# Side-chain preferences of a minibinder against a DUF4279 domain

A tyrosine lies at the centre of this site, offering its backbone to an incoming strand and its ring to a neighbouring helix. It belongs to a DUF4279 domain-containing protein from Pseudomonadota, the target of a 63-residue minibinder. All structures and outcomes here are computed, with effects on binding judged from predicted complexes and none measured.

Target sequence: MASNKARAHFTLSGYHFDPDDITRLLGIEPTSVDASGAHSPLDKPVISSWELSTETMTDNIDVYKMTDVIIKKIEPAKEKILQVIKSHNLSPRISVVLVLSADKGETCPDVGFGARTIRFLADIGAFINVDYQLSERPKL

Starting binder: MSKNEIPVRIERKKGRITLSFKVSKDIGEIDFRKVLEESLKELEEELESDEEEVEAEKIYRLN

Modelled complex:
């Protein structure tokens, strides 16, 4: 029987930047980086990213709590985040990725964003993404 | 359009939907359950469509 899955992540993305600069400037270790664009030619831009993620959750999914965990880690660095967004021309984003069970007994998880989370994201000009799909049901 | 109504970009690719939007600090908490449930119903109905990738914008009241 399939269960719901959820993951949340905060991302700074852009072109022609070294994600290690972001780690140094923010003092926050990312979960992952993509340095593909750090040394790309100016006329062939490739996206790079700096990402802070939760683990994938399968039980008692609470997206409010997952995003709150991320916000609590980055909120103390708000002014430095604003500075790197401007200096490196970055796009801030929080993303929630869901795989939802098609089983009739499985309920939609508690998905939302608290007022503290919303205020912080608005202050830094972040996009919010909610990305979801249905899991495939086994053939009987 | 009121301040609580938010334009949401919707992208559909092979049974996956991405909703993307920005918010103002004044909107407060957002409960996304109703929007998600409505989107799932729309996804099931679109199984009758031969569209594989769709990009659209829809206005939601998110609080």
């Amino acid at each position: 029987m399939a269960s719901n899955k959820a993951r949340a992540h905060f991302t700074l993305s852009g072109y022609h930047f070294d994600p290690d600069d972001i780690t140094r400037l923010l003092g926050i270790e990312p979960t992952s980086v993509d340095a593909s664009g750090a040394h790309s030619p100016l006329d062939k831009p490739v996206i790079s990213s700096w990402e802070l993620s939760t683990e994938t959750m399968t039980d008692n999914i609470d997206v409010y709590k997952m995003t709150d965990v991320i916000i609590k880690k980055i909120e103390p660095a708000k002014e430095k985040i604003l500075q790197v967004i401007k200096s490196h021309n970055l796009s801030p984003r929080i993303s929630v990725v869901l795989v939802l069970s098609a089983d009739k007994g499985e309920t939609c998880p508690d998905v939302g964003f608290g007022a503290r989370t919303i205020r912080f994201l608005a202050d830094i000009g972040a996009f919010i993404n909610v990305d979801y799909q249905l899991s495939e049901r086994p053939k009987l | 359009m009121s301040k609580n109504e938010i334009p949401v970009r919707i992208e559909r690719k092979k049974g996956r939907i991405t909703l993307s939007f920005k918010v103002s600090k004044d909107i407060g908490e957002i409960d996304f359950r109703k929007v998600l449930e409505e989107s799932l119903k729309e996804l099931e109905e679109e199984l009758e469509s031969d569209e594989e990738e769709v990009e659209a914008e829809k206005i939601y009241r998110l609080n």

The tyrosine is target Y132. The binder's second strand pairs with it, V130 and I128, a binder loop runs along target V111–G114, and the binder's helix covers L100, C108 and L134. Substitutions are always in the binder, and residues numbered 64 or above are always the target's. Each trial is compared with the running best, initially the starting binder.

## The paired strand and the adjoining loop

Trial 1, P7E/D31G/E46L/E55D, ranks far lower. Of these positions only D31 reaches the target, and only faintly. Yet binder R16 loses its salt bridge to target D131, and I17 and L19 leave the Y132 ring. The substitutions may act indirectly, through the binder's shape or flexibility.

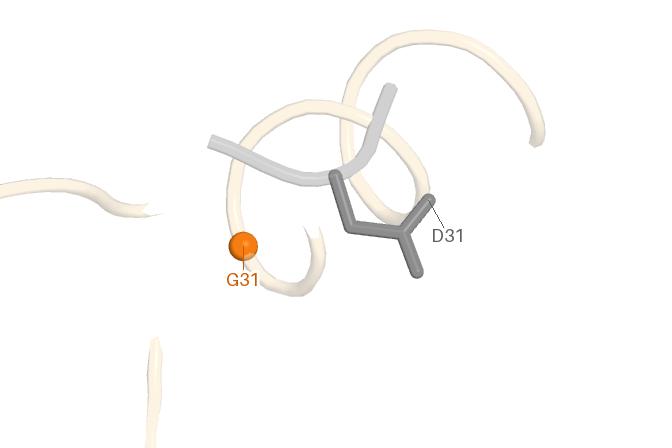
D31G, with the old binder laid onto the new pose, shows the old side chain in gray and the new residue in orange, while target residues, blue in the close-ups, are too distant to be drawn. In every panel, a dashed line is a polar contact in that particular model; the description keeps to bonds found in a majority of the models.

In trial 2, I17K/T18W/F21Y/S24L, the modelled interaction gets weaker. K17 and Y21 preserve the backbone pairing, but W18 merely rests against target D131, where threonine made a hydrogen bond. Binder V23 and I30 also lose nonpolar contacts with target I118 and F113, so the cost may be spread across the interface.

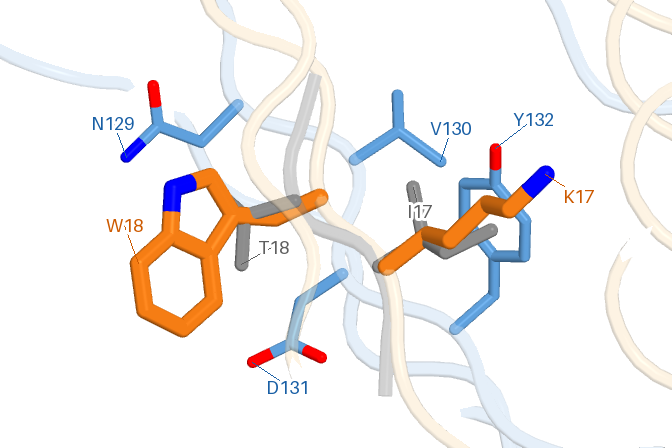
I17K and T18W are shown with target N129, V130, D131 and Y132.

Trial 3, R16N/F21L/K25Y/F32I, ranks much lower, and the binder cannot be placed reliably. It removes the arginine paired with target D131 and the aromatic rings lying against I128, V111 and V130. Losing these anchors together is a plausible cause, though the new contacts are unknown.

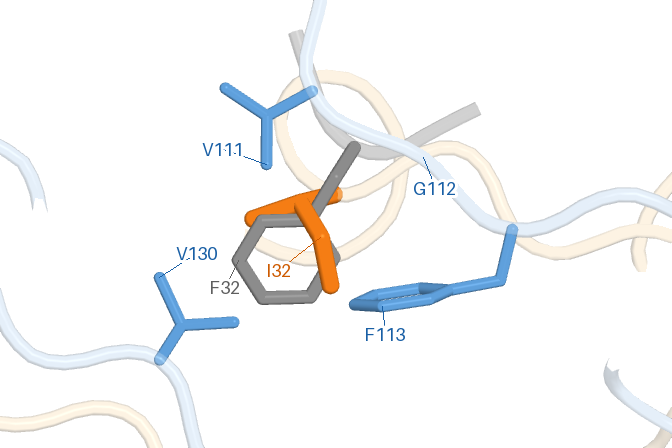
F32I is shown with target V111, G112, F113 and V130.

R16M/I27L/D31P/F32L, trial 4, is predicted to impair binding. Uncharged M16 touches target Q133 but cannot form the salt bridge with D131. L32 keeps its backbone hydrogen bond to V111 while its side chain exchanges V130 for F113. Positions 27 and 31 remain marginal, and no single cause can be isolated.

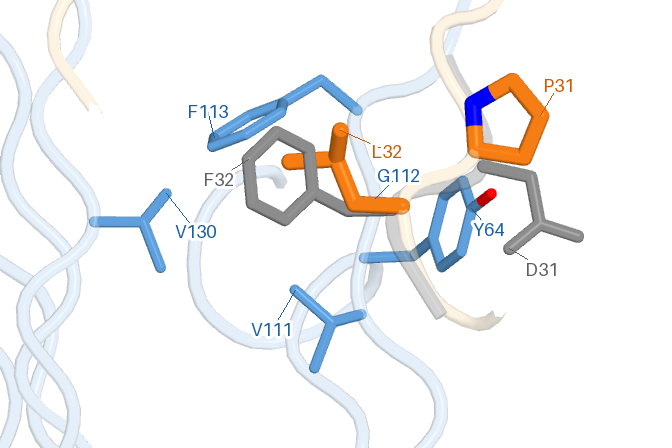
F32L and D31P are shown with target Y64, V111, G112, F113 and V130.

## The helix and the strand beside it

Trial 5, F32L/L36K/S39F/L47E, ranks higher and becomes the running best. L36 lay against target L100, C108 and Y132, whereas K36 hydrogen-bonds to the C108 backbone and takes over the D110 salt bridge from binder R33. Lysine's long chain and charged tip seem suited to this acidic loop. L32 retains V111 and V130, and F39 gives up serine's hydrogen bond to Y132. E47 reaches target L134, which also gains backbone pairing with binder G15. The credit belongs to the set as a whole.

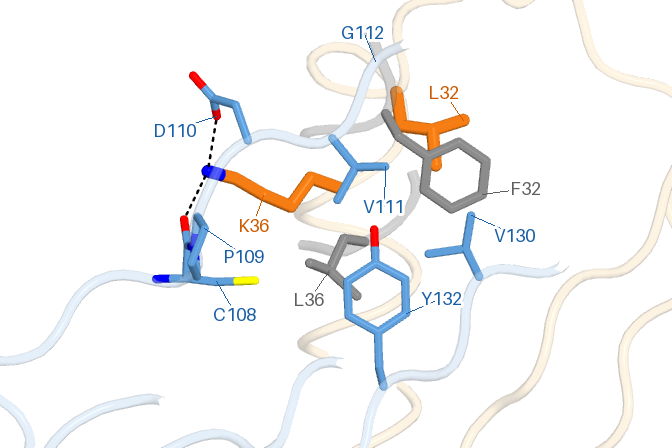
L36K and F32L are shown with target C108–G112, V130 and Y132.

Trial 6, R16K/E29D, leaves the ranking about the same and is not kept. K16 still touches target Q133 but leaves D131, while D29 stays beside G114 and adds a hydrogen bond to the A115 backbone. Both substitutions conserve charge, which may explain the tolerance.

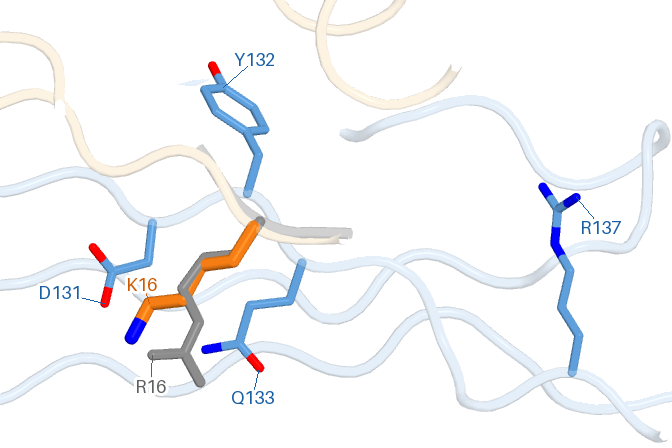
R16K is shown with target D131, Y132, Q133 and R137.

With S20G/L32I/L40D/E47F, trial 7, the modelled interaction becomes much weaker. G20 has no hydroxyl to bond with target R93 and N129, and glycine generally destabilizes strands. I32, branched close to its backbone, keeps V111 but loses V130. D40 loses leucine's contact with C108 and puts a charge on a largely nonpolar helix face. F47 still meets L134.

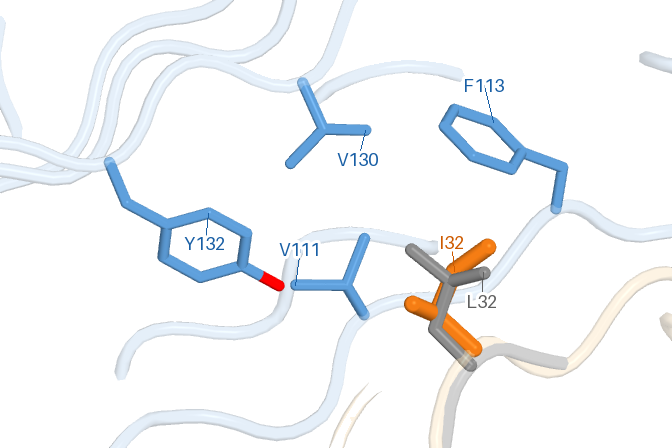
L32I is shown with target V111, F113, V130 and Y132.

Trial 8, I17L/E46A, is predicted to improve binding and is carried forward. L17 makes the same backbone pairing with target Y132 as isoleucine, and position 46 remains out of contact. Binder F39 now settles against the Y132 ring. Alanine may stabilize the helix, but the substituted residues' own contacts do not explain the gain.

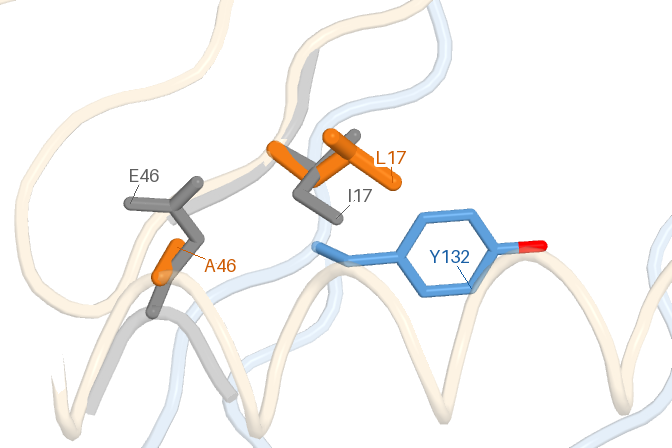
I17L and E46A are shown with target Y132.

S20E/F21Y/L43F/E44N, trial 9, ranks far lower and yields no dependable model of the complex. It replaces the serine bonded to target R93 and N129, adds a hydroxyl to the ring beside I128, and enlarges the leucine resting on Y132 and L134. Crowding is possible, but cannot be confirmed without a trustworthy pose.

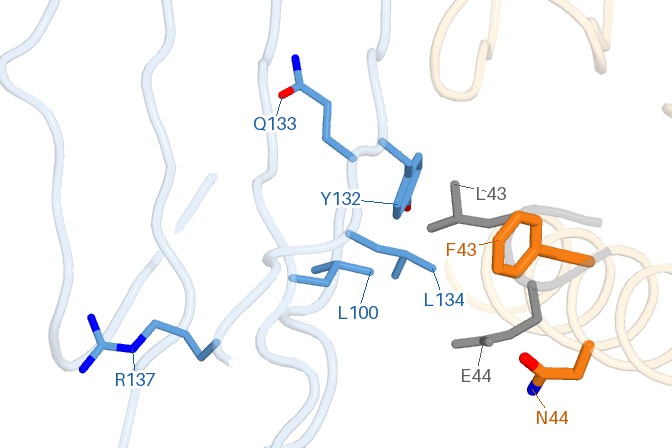
L43F and E44N are shown with target L100, Y132, Q133, L134 and R137.

## The target's C108–D110 loop and nearby surfaces

Trial 10, F21Y/K22Y/E29G/K36R, is predicted to impair binding greatly. R36 reproduces lysine's contacts with target C108 and D110, so the cause probably lies elsewhere. Y22 loses A126, G29 only grazes the target, and Y21 brings a polar group toward nonpolar I128. Binder I30 and L32 also slip away from target F113 and V130.

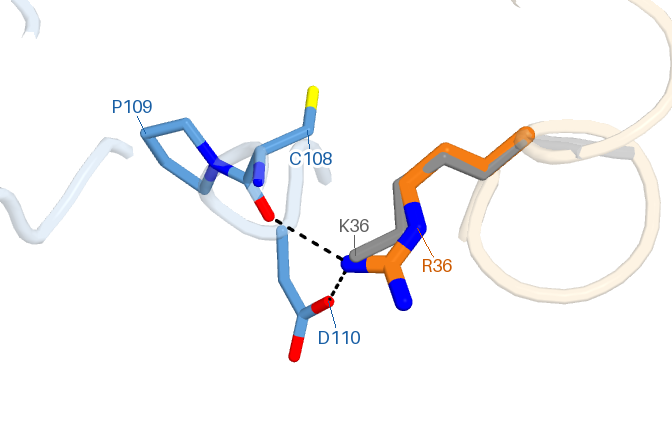
K36R is shown with target C108, P109 and D110.

Trial 11, L19M/K22D/K36Y/L43F, also ranks much lower. Y36 spreads over target L100, C108, P109 and Y132, but forfeits both the hydrogen bond and the salt bridge. M19 loses its side-chain contacts with V130 and Y132, F43 loses Y132, and the short D22 hardly reaches F127. The broader coverage at position 36 apparently cannot offset these losses.

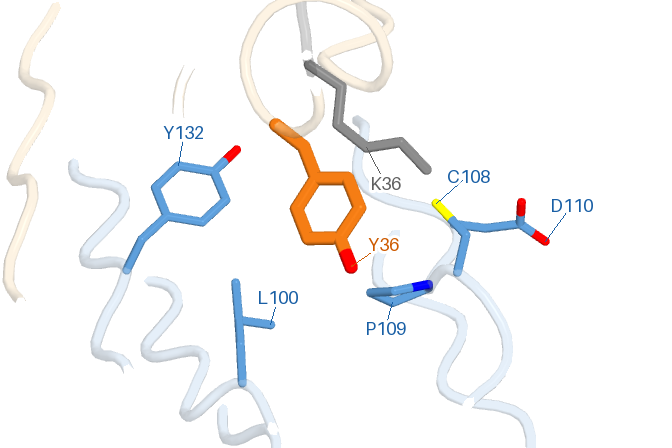
K36Y is shown with target L100, C108, P109, D110 and Y132.

The modelled interaction weakens in trial 12, K25R/K36L. Restored leucine at position 36 touches target V111 and Y132 but makes neither of lysine's polar links. R25 gains a salt bridge to D123 while approaching the like charge of R119. The result fits a preference for a basic residue at 36, although repulsion at 25 could contribute.

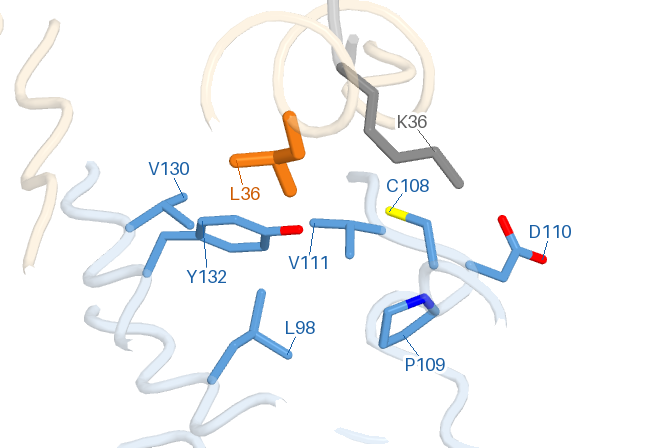
K36L is shown with target L98, C108–V111, V130 and Y132.

Trial 13, K22R/R33L/K36R/L40I, leaves predicted binding essentially unchanged, and the running best stands. R36 again holds the target C108 backbone and D110, while L33 largely withdraws from D110. I40 touches both C108 and Y132, and R22 keeps F127. A basic residue at 36 therefore appears sufficient for this acidic loop.

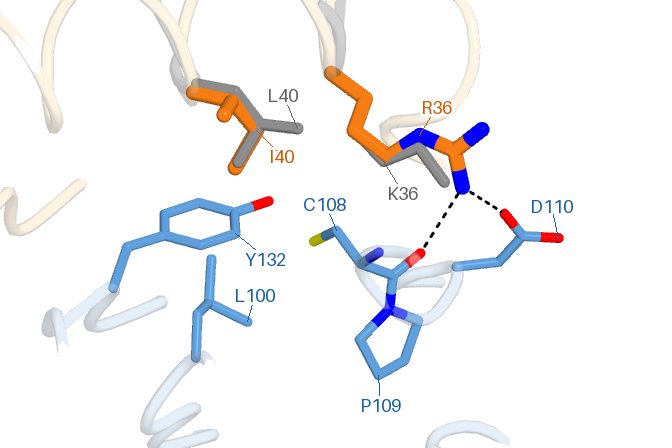
K36R and L40I are shown with target L100, C108, P109, D110 and Y132.

L17Y/F21L/R33K/K36P, trial 14, drops far down the ranking. K33 picks up the salt bridge to target D110, but P36 scarcely reaches C108, and proline, lacking a backbone amide hydrogen, probably distorts the helix. Y17 and L21 stay paired with Y132 and I128, although binder L19 loses its side-chain contact with V130.

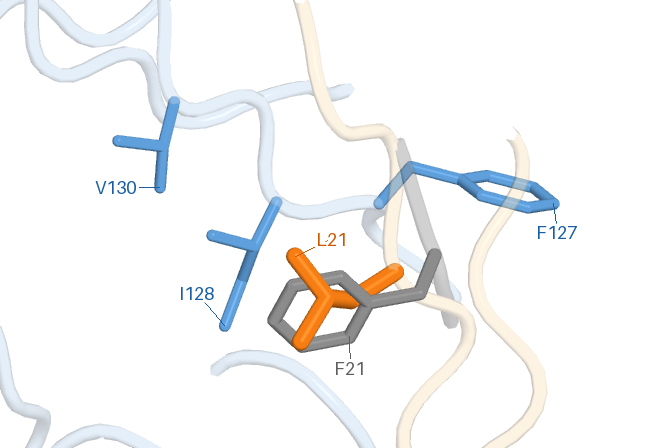
F21L is shown with target F127, I128 and V130.

## The strand face and loop near target F127 and Y64

In trial 15, T18K/K22T, the modelled interaction holds about steady, and neither substitution is retained. K18 replaces a hydrogen bond to target D131 with looser contact along N129 and D131. T22 keeps F127 but loses A126. These positions seem to accept more than one polar side chain.

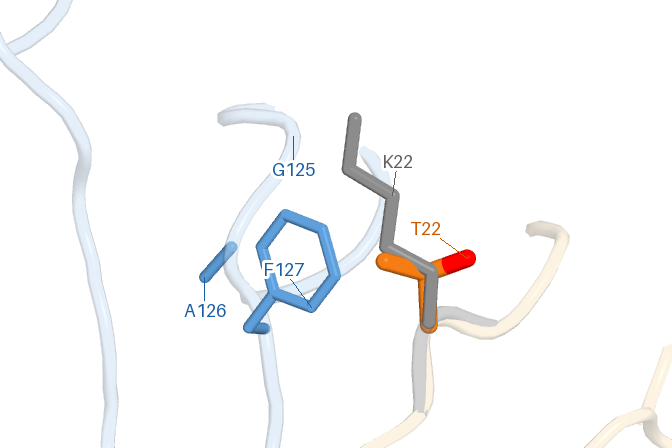
K22T is shown with target G125, A126 and F127.

Trial 16, E11K/S20T/V35Y/D50G, strengthens the modelled interaction and becomes the running best. Only position 20 contacts the target. T20 keeps the hydrogen bond to N129, gives up the one to R93 and gains contact with F127, plausibly through its extra methyl group. Threonine also favors strand geometry. Binder L17 now touches the Y132 ring, and E29 hydrogen-bonds to Y64. The other substitutions may contribute indirectly.

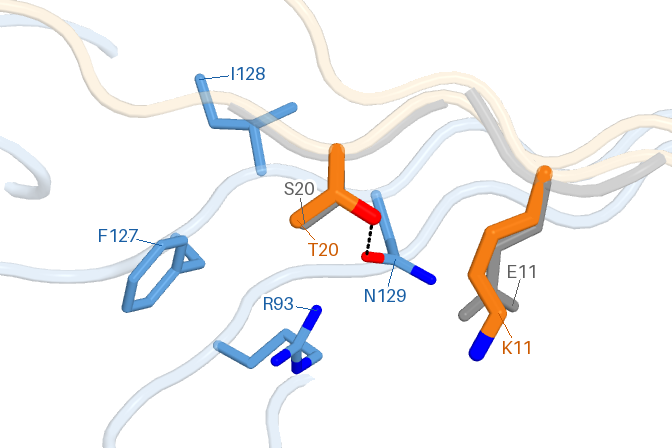
S20T and E11K are shown with target R93, F127, I128 and N129.

Trial 17, L17A/E29Y/F39M/L40F, ranks lower. Y29 trades glutamate's hydrogen bond to target Y64 for contact with G114. A17 and M39 still meet Y132, and F40 adds L100. However, the G15–L134 backbone pairing and the R16–D131 salt bridge both disappear, suggesting that this end of the binder's strand loosens.

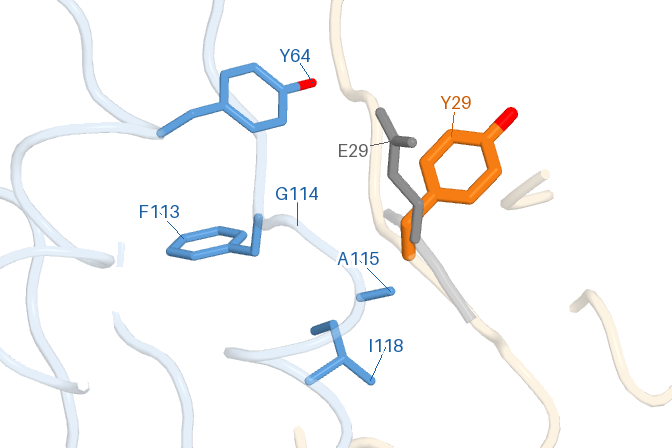
E29Y is shown with target Y64, F113, G114, A115 and I118.

L19K/G28Y, trial 18, is predicted to impair binding severely, and the binder adopts a different pose. L19 paired with target V130 and lay against its side chain, whereas K19 makes no lasting contact. Y28 now pairs with F113. A charge at this nonpolar position may drive the shift, as may the loss of a flexible loop glycine.

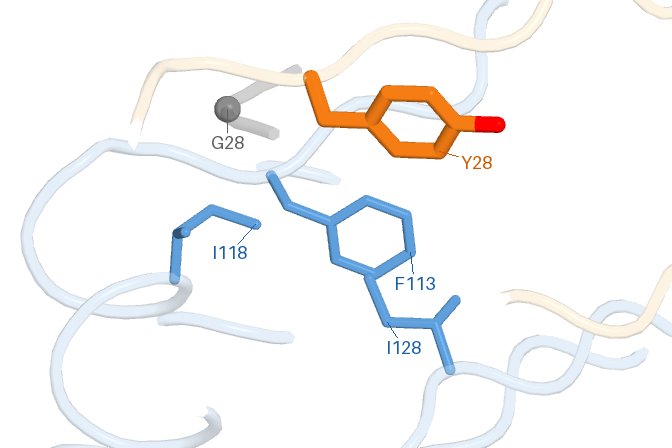
G28Y, with the old binder laid onto the new pose, is shown with target F113, I118 and I128.

## What the target wants from a binder

The best design overall comes from trial 16 and includes the substitutions of trials 5 and 8. It ranks far above the starting binder, and its interface is predicted with confidence.

Final binder: MSKNEIPVRIKRKKGRLTLTFKVSKDIGEIDLRKYKEEFLKELEEAEESGEEEVEAEKIYRLN

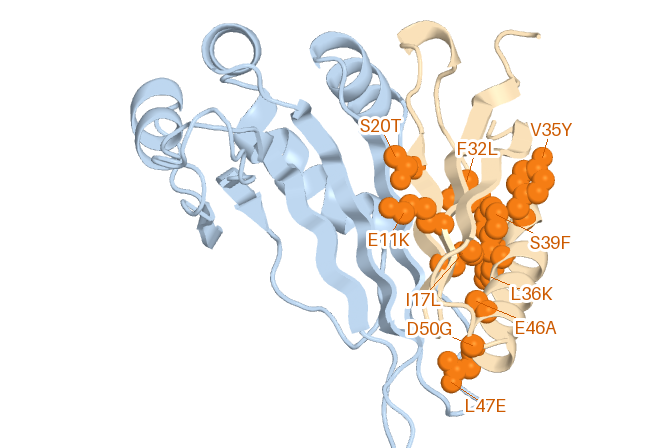
The final complex shows the target in pale blue, the binder in pale orange and the side chains that differ from the start as orange spheres.

The predictions favor continuous backbone pairing, from binder G15, L17, L19 and F21 to target L134, Y132, V130 and I128. The side chains at 17, 19 and 21 are best kept nonpolar. Every trial replacing L19 or F21 ranks lower, though always with other substitutions present. The intervening positions suit a basic residue at 16 near target D131, a polar one at 18, and threonine at 20 beside F127 and N129.

In the binder's loop, the favored arrangement pairs I30 and L32 with target F113 and V111, with an acidic residue at 29. On the helix, the predictions favor lysine or arginine at 36, bridging the C108 backbone and D110. Nonpolar F39, L40 and L43 then cover target Y132, C108 and L134. Binder positions 22 and 33 appear more permissive.

The features to avoid, all inferred from combined substitutions, are charge at 19 or 40, glycine or glutamate at 20, isoleucine at 32, phenylalanine at 43, and an uncharged residue at 36, particularly proline within the helix.